Interviewer: The target is protein TonB from Pantoea.

Target sequence: MKHILTALLIILSASVHAENKIAYPDRAEKLRFGGEVELIYDVSPQGVVSNVRILNVHPKYLFDREVKRQMSNWTFPKNAPKKDVPLKIIFKPI

Starting nanobody, numbered sequentially: QVQLVESGGGLVQAGGSLRLSCAASGSTSGILSMGWYRQAPGKQRELVAAIYFGTIIKYADSVKGRFTLSRDNAKNTVYLQMNSLKPEDTAVYYCNVRKGGEYWGQGTQVTVSS

Co-folded model of the target and the binder:
Amino acid sequence: MKHILTALLIILSASVHAENKIAYPDRAEKLRFGGEVELIYDVSPQGVVSNVRILNVHPKYLFDREVKRQMSNWTFPKNAPKKDVPLKIIFKPI
Amino acid sequence: QVQLVESGGGLVQAGGSLRLSCAASGSTSGILSMGWYRQAPGKQRELVAAIYFGTIIKYADSVKGRFTLSRDNAKNTVYLQMNSLKPEDTAVYYCNVRKGGEYWGQGTQVTVSS
């Protein structure tokens, strides 16, 4: 019983982060375009992403808008705001 | 997993200088950002300076030109050189590290007297 409770606490922490993902954009994946985006963002008291700031993106104009669009659907615990959370996303074509 | 050790705070007269250091130890691979936040009594904690992804440095507008953040990658240490200090810079300064999770130092007091 103690091991089950410990595993649930670990799973809950990982589940919150694991459910917020960036999918490879379909057209870029089919065309085998790779890239990277480095950004920082905030989390509002309502548990949504806010104030996304792109710090570096390569190639320009390919992944940054789509990354922001997908992040607008992310969810976080309410009443636990965060500031300046860094995120690096690498898109590697197959 | 990450332990932070801050040093360099203290009492200084306006116009003076201090150098803060923050050494990270433990599981330090994969650090995404390191920097300094400060909190004055009755105010919200605010960013002072941080380095992101090892290369990109951001400063609060109130400290630009007076404070300089630098990093010693071999030691996993960031330094905040604080010049031309003002009474308004009086606060507890906290080291912050992000590596998936967020880690804070215990805080070091900086007091600037007129």
């Amino acid at each position: 019983m103690k091991h089950i409770l410990t595993a649930l606490l670990i799973i809950l922490s990982a589940s919150v982060h694991a459910e917020n993902k960036i999918a490879y954009p379909d057209r870029a994946e089919k065309l085998r375009f790779g890239g990277e985006v480095e950004l920082i963002y905030d989390v509002s008291p309502q548990g949504v992403v806010s104030n996304v700031r792109i710090l570096n993106v390569h190639p320009k104009y390919l992944f940054d808008r789509e990354v922001k669009r997908q992040m607008s659907n992310w969810t976080f615990p309410k009443n636990a705001p965060k500031k300046d959370v860094p995120l690096k996303i690498i898109f590697k074509p197959i | 997993q990450v332990q932070l050790v801050e040093s360099g705070g203290g009492l200084v007269q306006a116009g003076g200088s201090l150098r803060l250091s923050c050494a990270a130890s433990g599981s330090t691979s994969g650090i995404l950002s390191m920097g300094w936040y400060r909190q004055a009594p009755g105010k919200q904690r605010e960013l002072v300076a941080a380095i992101y992804f090892g290369t990109i440095i951001k400063y609060a507008d109130s400290v630009k030109g007076r404070f300089t953040l630098s990093r010693d990658n071999a030691k996993n240490t960031v330094y905040l050189q604080m010049n031309s200090l003002k009474p308004e810079d009086t606060a507890v300064y906290y080291c912050n590290v992000r590596k998936g999770g967020e880690y804070w130092g215990q805080g070091t007091q900086v007091t600037v007297s007129s």

Designer: All structures and binding outcomes discussed here are computed predictions, not measurements.

Interviewer: What does L32F do in the binder's CDR1 loop?

Designer: It ranks far lower than the starting sequence. Binder L32 rests against target P86, but with phenylalanine there is no reliable docked arrangement. A rigid aromatic ring may fit poorly beside that proline.

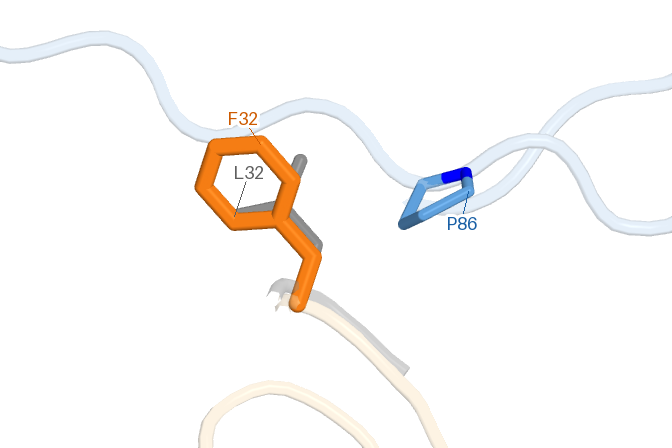
L32F beside target P86, with the old side chain gray, the new one orange and target residues blue. Only one of the repeated predictions is pictured each time, with dashes for its possible hydrogen bonds; some don't hold up in repeat predictions, and the text doesn't count them.

Interviewer: What about F53I, in CDR2?

Designer: The predicted effect is strongly negative. Binder F53 lies across the target's strand residues E38, P86, L87 and K88, and the isoleucine candidate has no convincing placement. Isoleucine is hydrophobic too, so the ring's broad, flat shape probably matters.

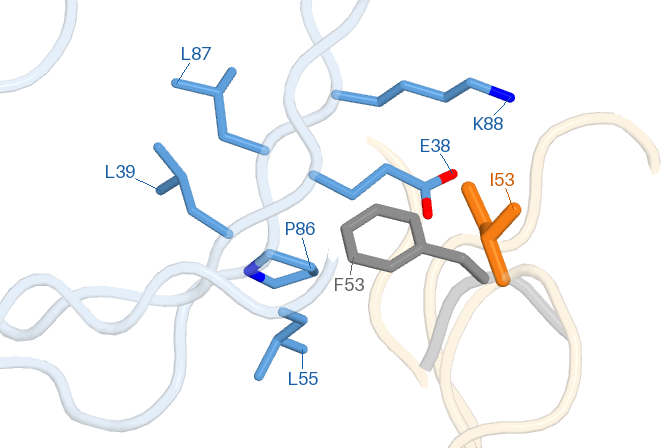
F53I overlaid on the parent pose, near target E38, P86, L87 and K88.

Interviewer: How does the CDR2 pair F53R/K58G fare?

Designer: It is predicted to diminish binding sharply, leaving the docking uncertain. The binder gives up both the F53 ring and K58's slight contact with target L55, and this candidate cannot separate their effects.

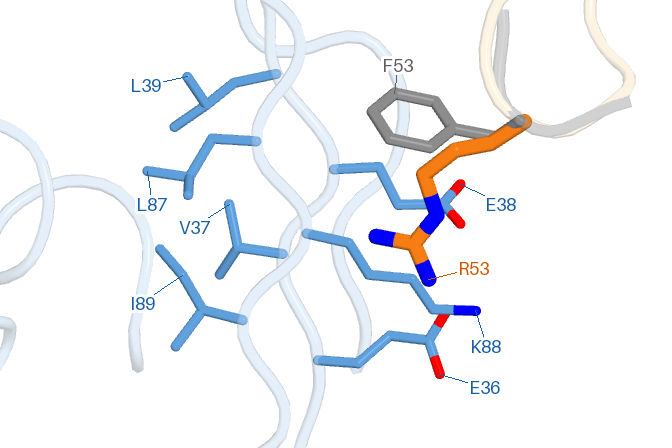
F53R overlaid on the parent pose, near target E36, E38, L87 and K88.

Interviewer: And F53R/R98N, which also reaches into CDR3?

Designer: That ranks far lower, with no dependable binding geometry. In the parent sequence, R98 hydrogen-bonds to the backbone of target K83 and D84 and leans on V85 and P86. Asparagine may be too short to do the same, though losing F53 could be enough.

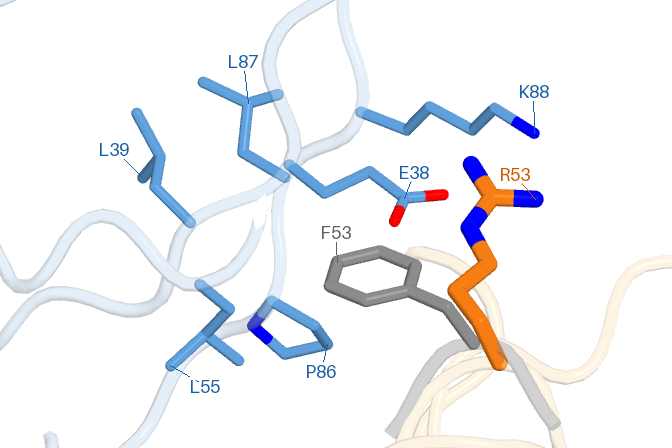
F53R on the parent pose, with target E38, L55, P86 and K88.

Interviewer: What happens with an acidic replacement, F53D?

Designer: It is predicted to destabilize the complex greatly, and no clear placement emerges. Aspartate likely covers too little of the surface the ring occupies, and it would bring negative charge near target E38.

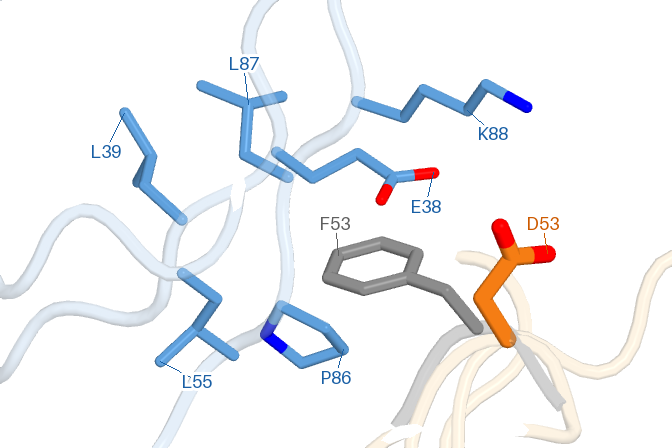
F53D overlaid on the parent pose, among target E38, P86, L87 and K88.

Interviewer: What does K99A do in CDR3?

Designer: It ranks higher and becomes the parent sequence. Neither lysine nor alanine keeps a consistent contact with the target here, so the contacts do not explain the gain.

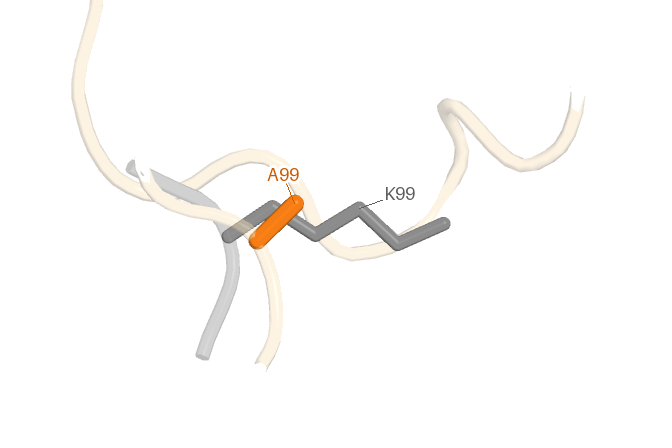
K99A, with no target residue near enough to draw.

Interviewer: On that background, how does Y52I in CDR2 compare?

Designer: The predicted effect is negative. Binder Y52 sits against target I40 and L55, whereas isoleucine only grazes I40, D84 and P86. Binder Y37, in the framework, loses its hydrogen bond to target D84, and F53 loses target K88, although L32 gains target L87. Binder K58 moves from target L55 to D84, near the similarly charged target R53. The shorter, branched side chain seems to seat the interface less well.

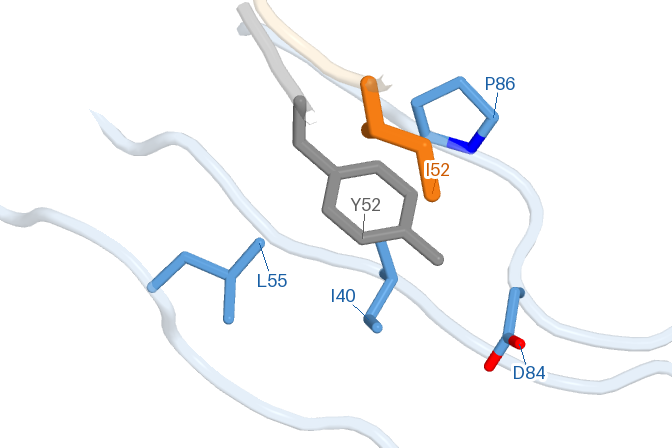
Y52I with target I40, L55, D84 and P86.

Interviewer: What about F53I/R98F?

Designer: It is predicted to be highly deleterious, with no credible docking. It removes the F53 ring and the arginine that, in this parent sequence, hydrogen-bonds to the target's K83 backbone. F53I alone is already damaging, so R98F need not be responsible.

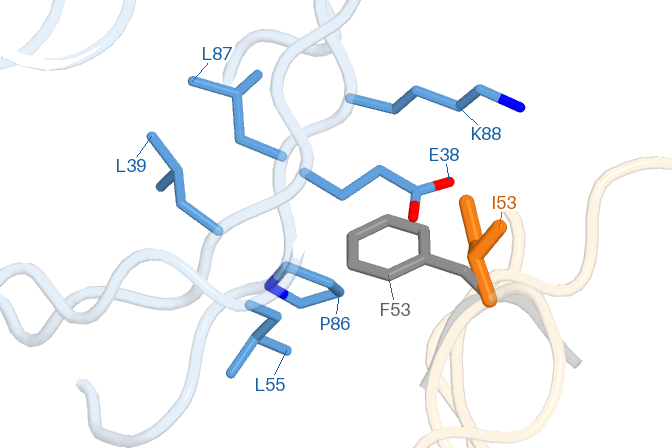
F53I superimposed on the parent pose, beside target E38, P86 and K88.

Interviewer: How does L32Y fare?

Designer: It ranks far lower. Leucine's contact with target P86 gives way to an unresolved binding mode. As with phenylalanine, aromatic bulk may be the difficulty.

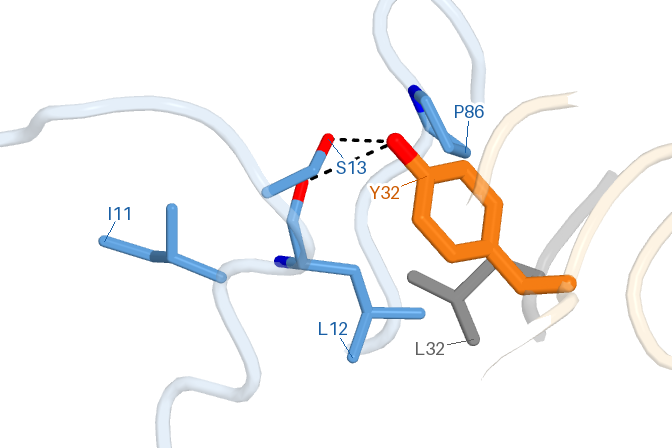
L32Y with target I11, L12, S13 and P86.

Interviewer: And F53I alone, now that K99A is present?

Designer: It is again predicted to diminish binding greatly. Without the ring across target E38 and P86 through K88, the binder finds no reliable position. K99A does not compensate.

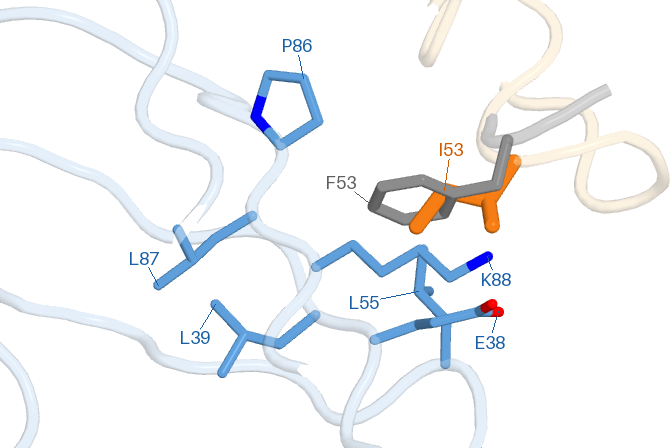
F53I among target E38, L39, L55, P86, L87 and K88.

Interviewer: What does F53M give?

Designer: A strongly negative predicted effect, and no trustworthy pose. Methionine is nonpolar and flexible, but apparently cannot reproduce the flat face that phenylalanine presents to the target's strands.

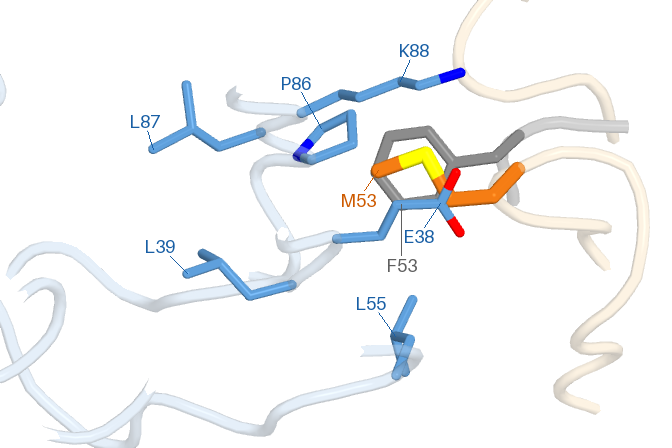
F53M beside target E38, P86, L87 and K88.

Interviewer: How about F53Y/R98E?

Designer: The pair is predicted to destabilize the complex severely, and its geometry is uncertain. Tyrosine adds a hydroxyl to the packed ring, while glutamate removes the hydrogen bond to target K83 and would put an acid near target D84. Either replacement could be costly.

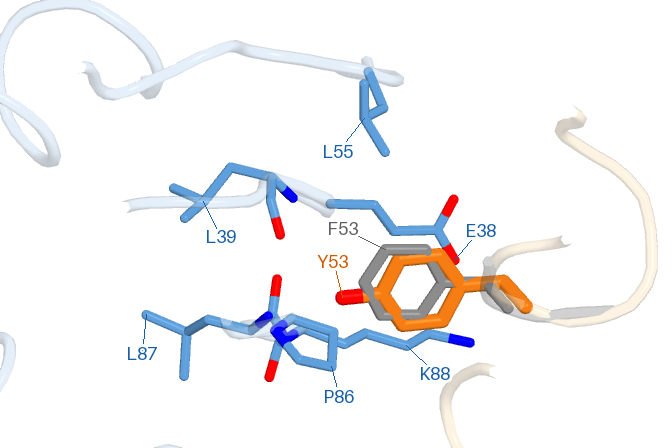
F53Y overlaid on the parent pose, near target E38, L55, P86 and K88.

Interviewer: What happens with Y52L/R98F?

Designer: It is predicted to be neutral, so the parent sequence stays. Binder L52 keeps target I40 but loses L55, while F98 retains target V85 and P86 without the backbone hydrogen bond. The binder shifts: Y37 loses its bond to target D84, and K58 leaves target L55 and approaches target R53. New salt bridges, from binder K58 to target D84 and binder E102 to target K82, may offset these costs.

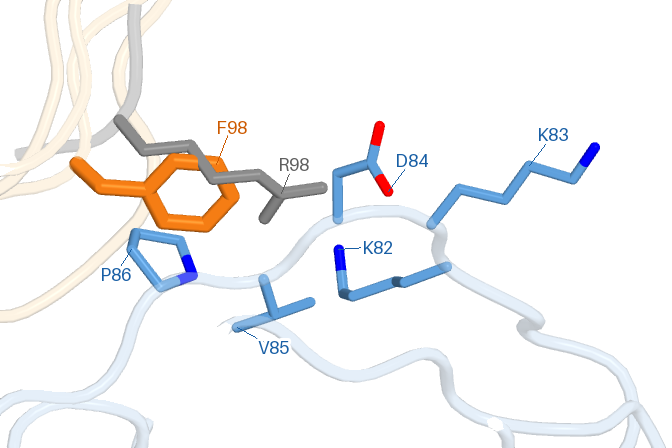
R98F with target K82, K83, D84, V85 and P86.

Interviewer: And L32W/Y52K?

Designer: That candidate ranks far lower and has no convincing placement. Tryptophan may crowd target P86, and lysine would bring a charge to the nonpolar target residues I40 and L55. Their contributions cannot be separated.

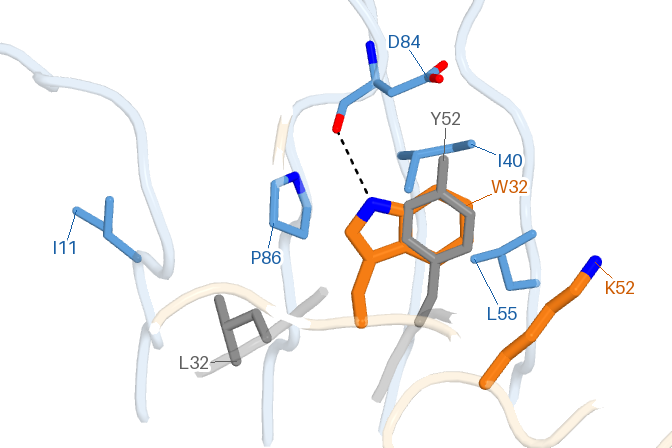
L32W/Y52K with target I11, I40, L55, D84 and P86.

Interviewer: What does L32K do?

Designer: It ranks about level with the parent sequence and is not kept. Lysine preserves the contact with target P86, and binder I56 picks up target E38. Its flexible hydrocarbon stem can presumably stand in for leucine where a ring cannot.

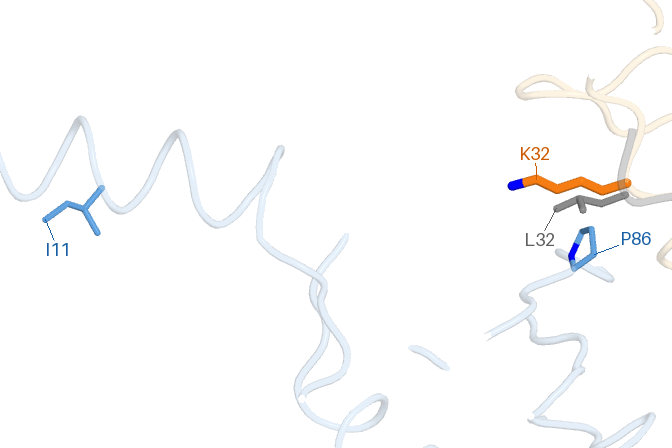
L32K beside target I11 and P86.

Interviewer: How does R98M compare?

Designer: The predicted effect is neutral, and it is not carried forward. Methionine holds target P86 but loses V85 and the K83 hydrogen bond. Binder Y37 also loses its bond to target D84, and K58 moves off target L55 toward target R53. Those hydrogen bonds therefore appear dispensable here.

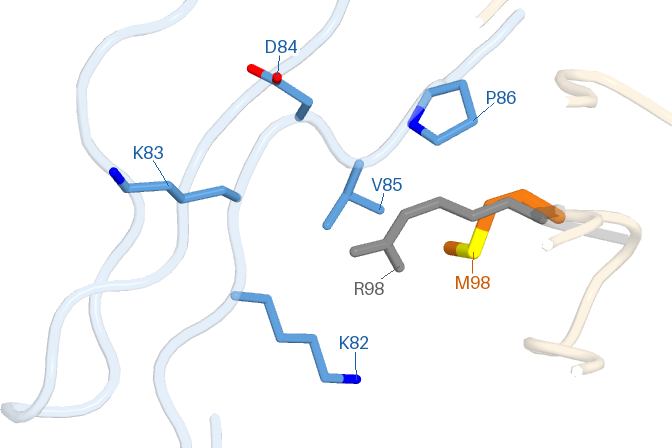
R98M alongside target K82 through P86.

Interviewer: What about Y52F?

Designer: It is predicted to boost binding and joins K99A in the parent sequence. Phenylalanine keeps target I40 and L55 and adds contact with D84. Dropping the hydroxyl while retaining the ring may suit this largely nonpolar patch.

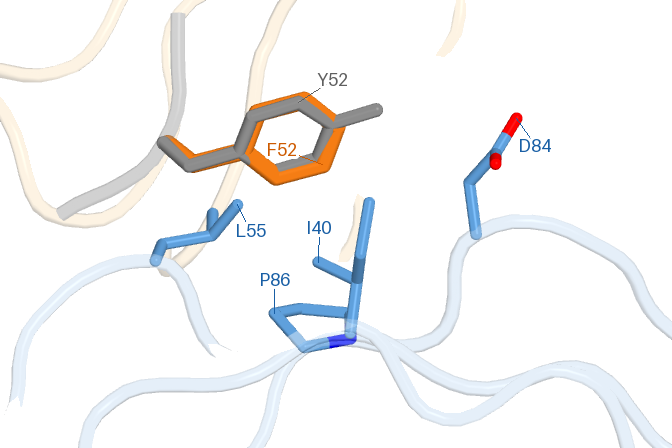
Y52F with target I40, L55, D84 and P86.

Interviewer: And T55S/R98K, in CDR2 and CDR3?

Designer: The pair is predicted to be beneficial and is kept. Binder position 55 has no stable target contact before or after. K98 retains target P86 and lies against D84, giving up V85 and the K83 hydrogen bond. Lysine may suit that acidic neighbor, but neither replacement can be credited alone.

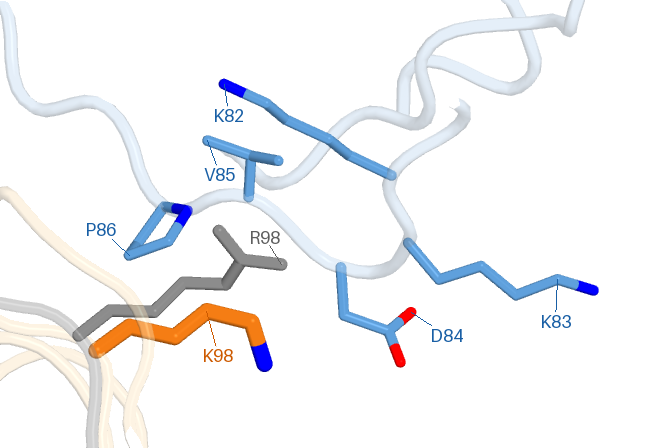
R98K alongside target K82 through P86.

Interviewer: Which candidate ranks highest overall?

Designer: The one carrying Y52F/T55S/R98K/K99A, which ranks far higher than the start and has a confidently predicted interface.

Its sequence: QVQLVESGGGLVQAGGSLRLSCAASGSTSGILSMGWYRQAPGKQRELVAAIFFGSIIKYADSVKGRFTLSRDNAKNTVYLQMNSLKPEDTAVYYCNVKAGGEYWGQGTQVTVSS

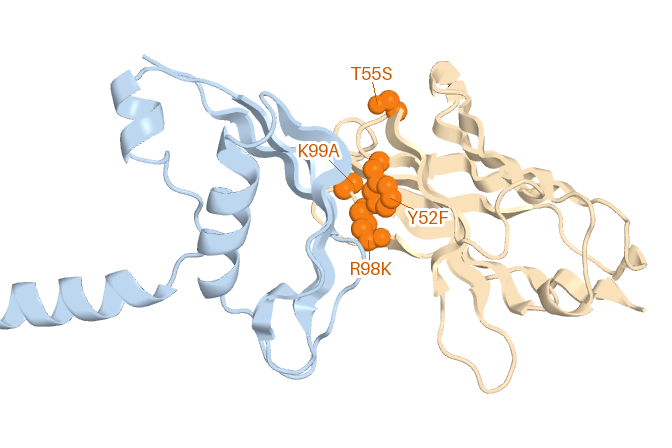
The final complex, with the target pale blue, the binder pale orange and the Y52F/T55S/R98K/K99A side chains as orange spheres.

Interviewer: What does this target want from a binder?

Designer: The predictions favor neighboring phenylalanines in CDR2, laid against the target's strands. In the final model, binder F53 covers target E38, L39, L55, P86, L87 and K88, and every candidate replacing it ranks far lower. Binder F52 covers target I40, L55 and D84, and is preferred to tyrosine, which in turn beats isoleucine.

Around them, binder I56 and K58 rest on target L55, and Y37 hydrogen-bonds to target D84. Binder positions 32 and 98 both meet target P86. Position 32 accepts leucine or lysine, while 98 tolerates several sizeable side chains, with lysine in the best candidate. Alanine is favored over lysine at 99, for reasons the contacts do not reveal.

The predictions argue against aromatic rings at 32, isoleucine at 52 and giving up F53, even for hydrophobic isoleucine or methionine.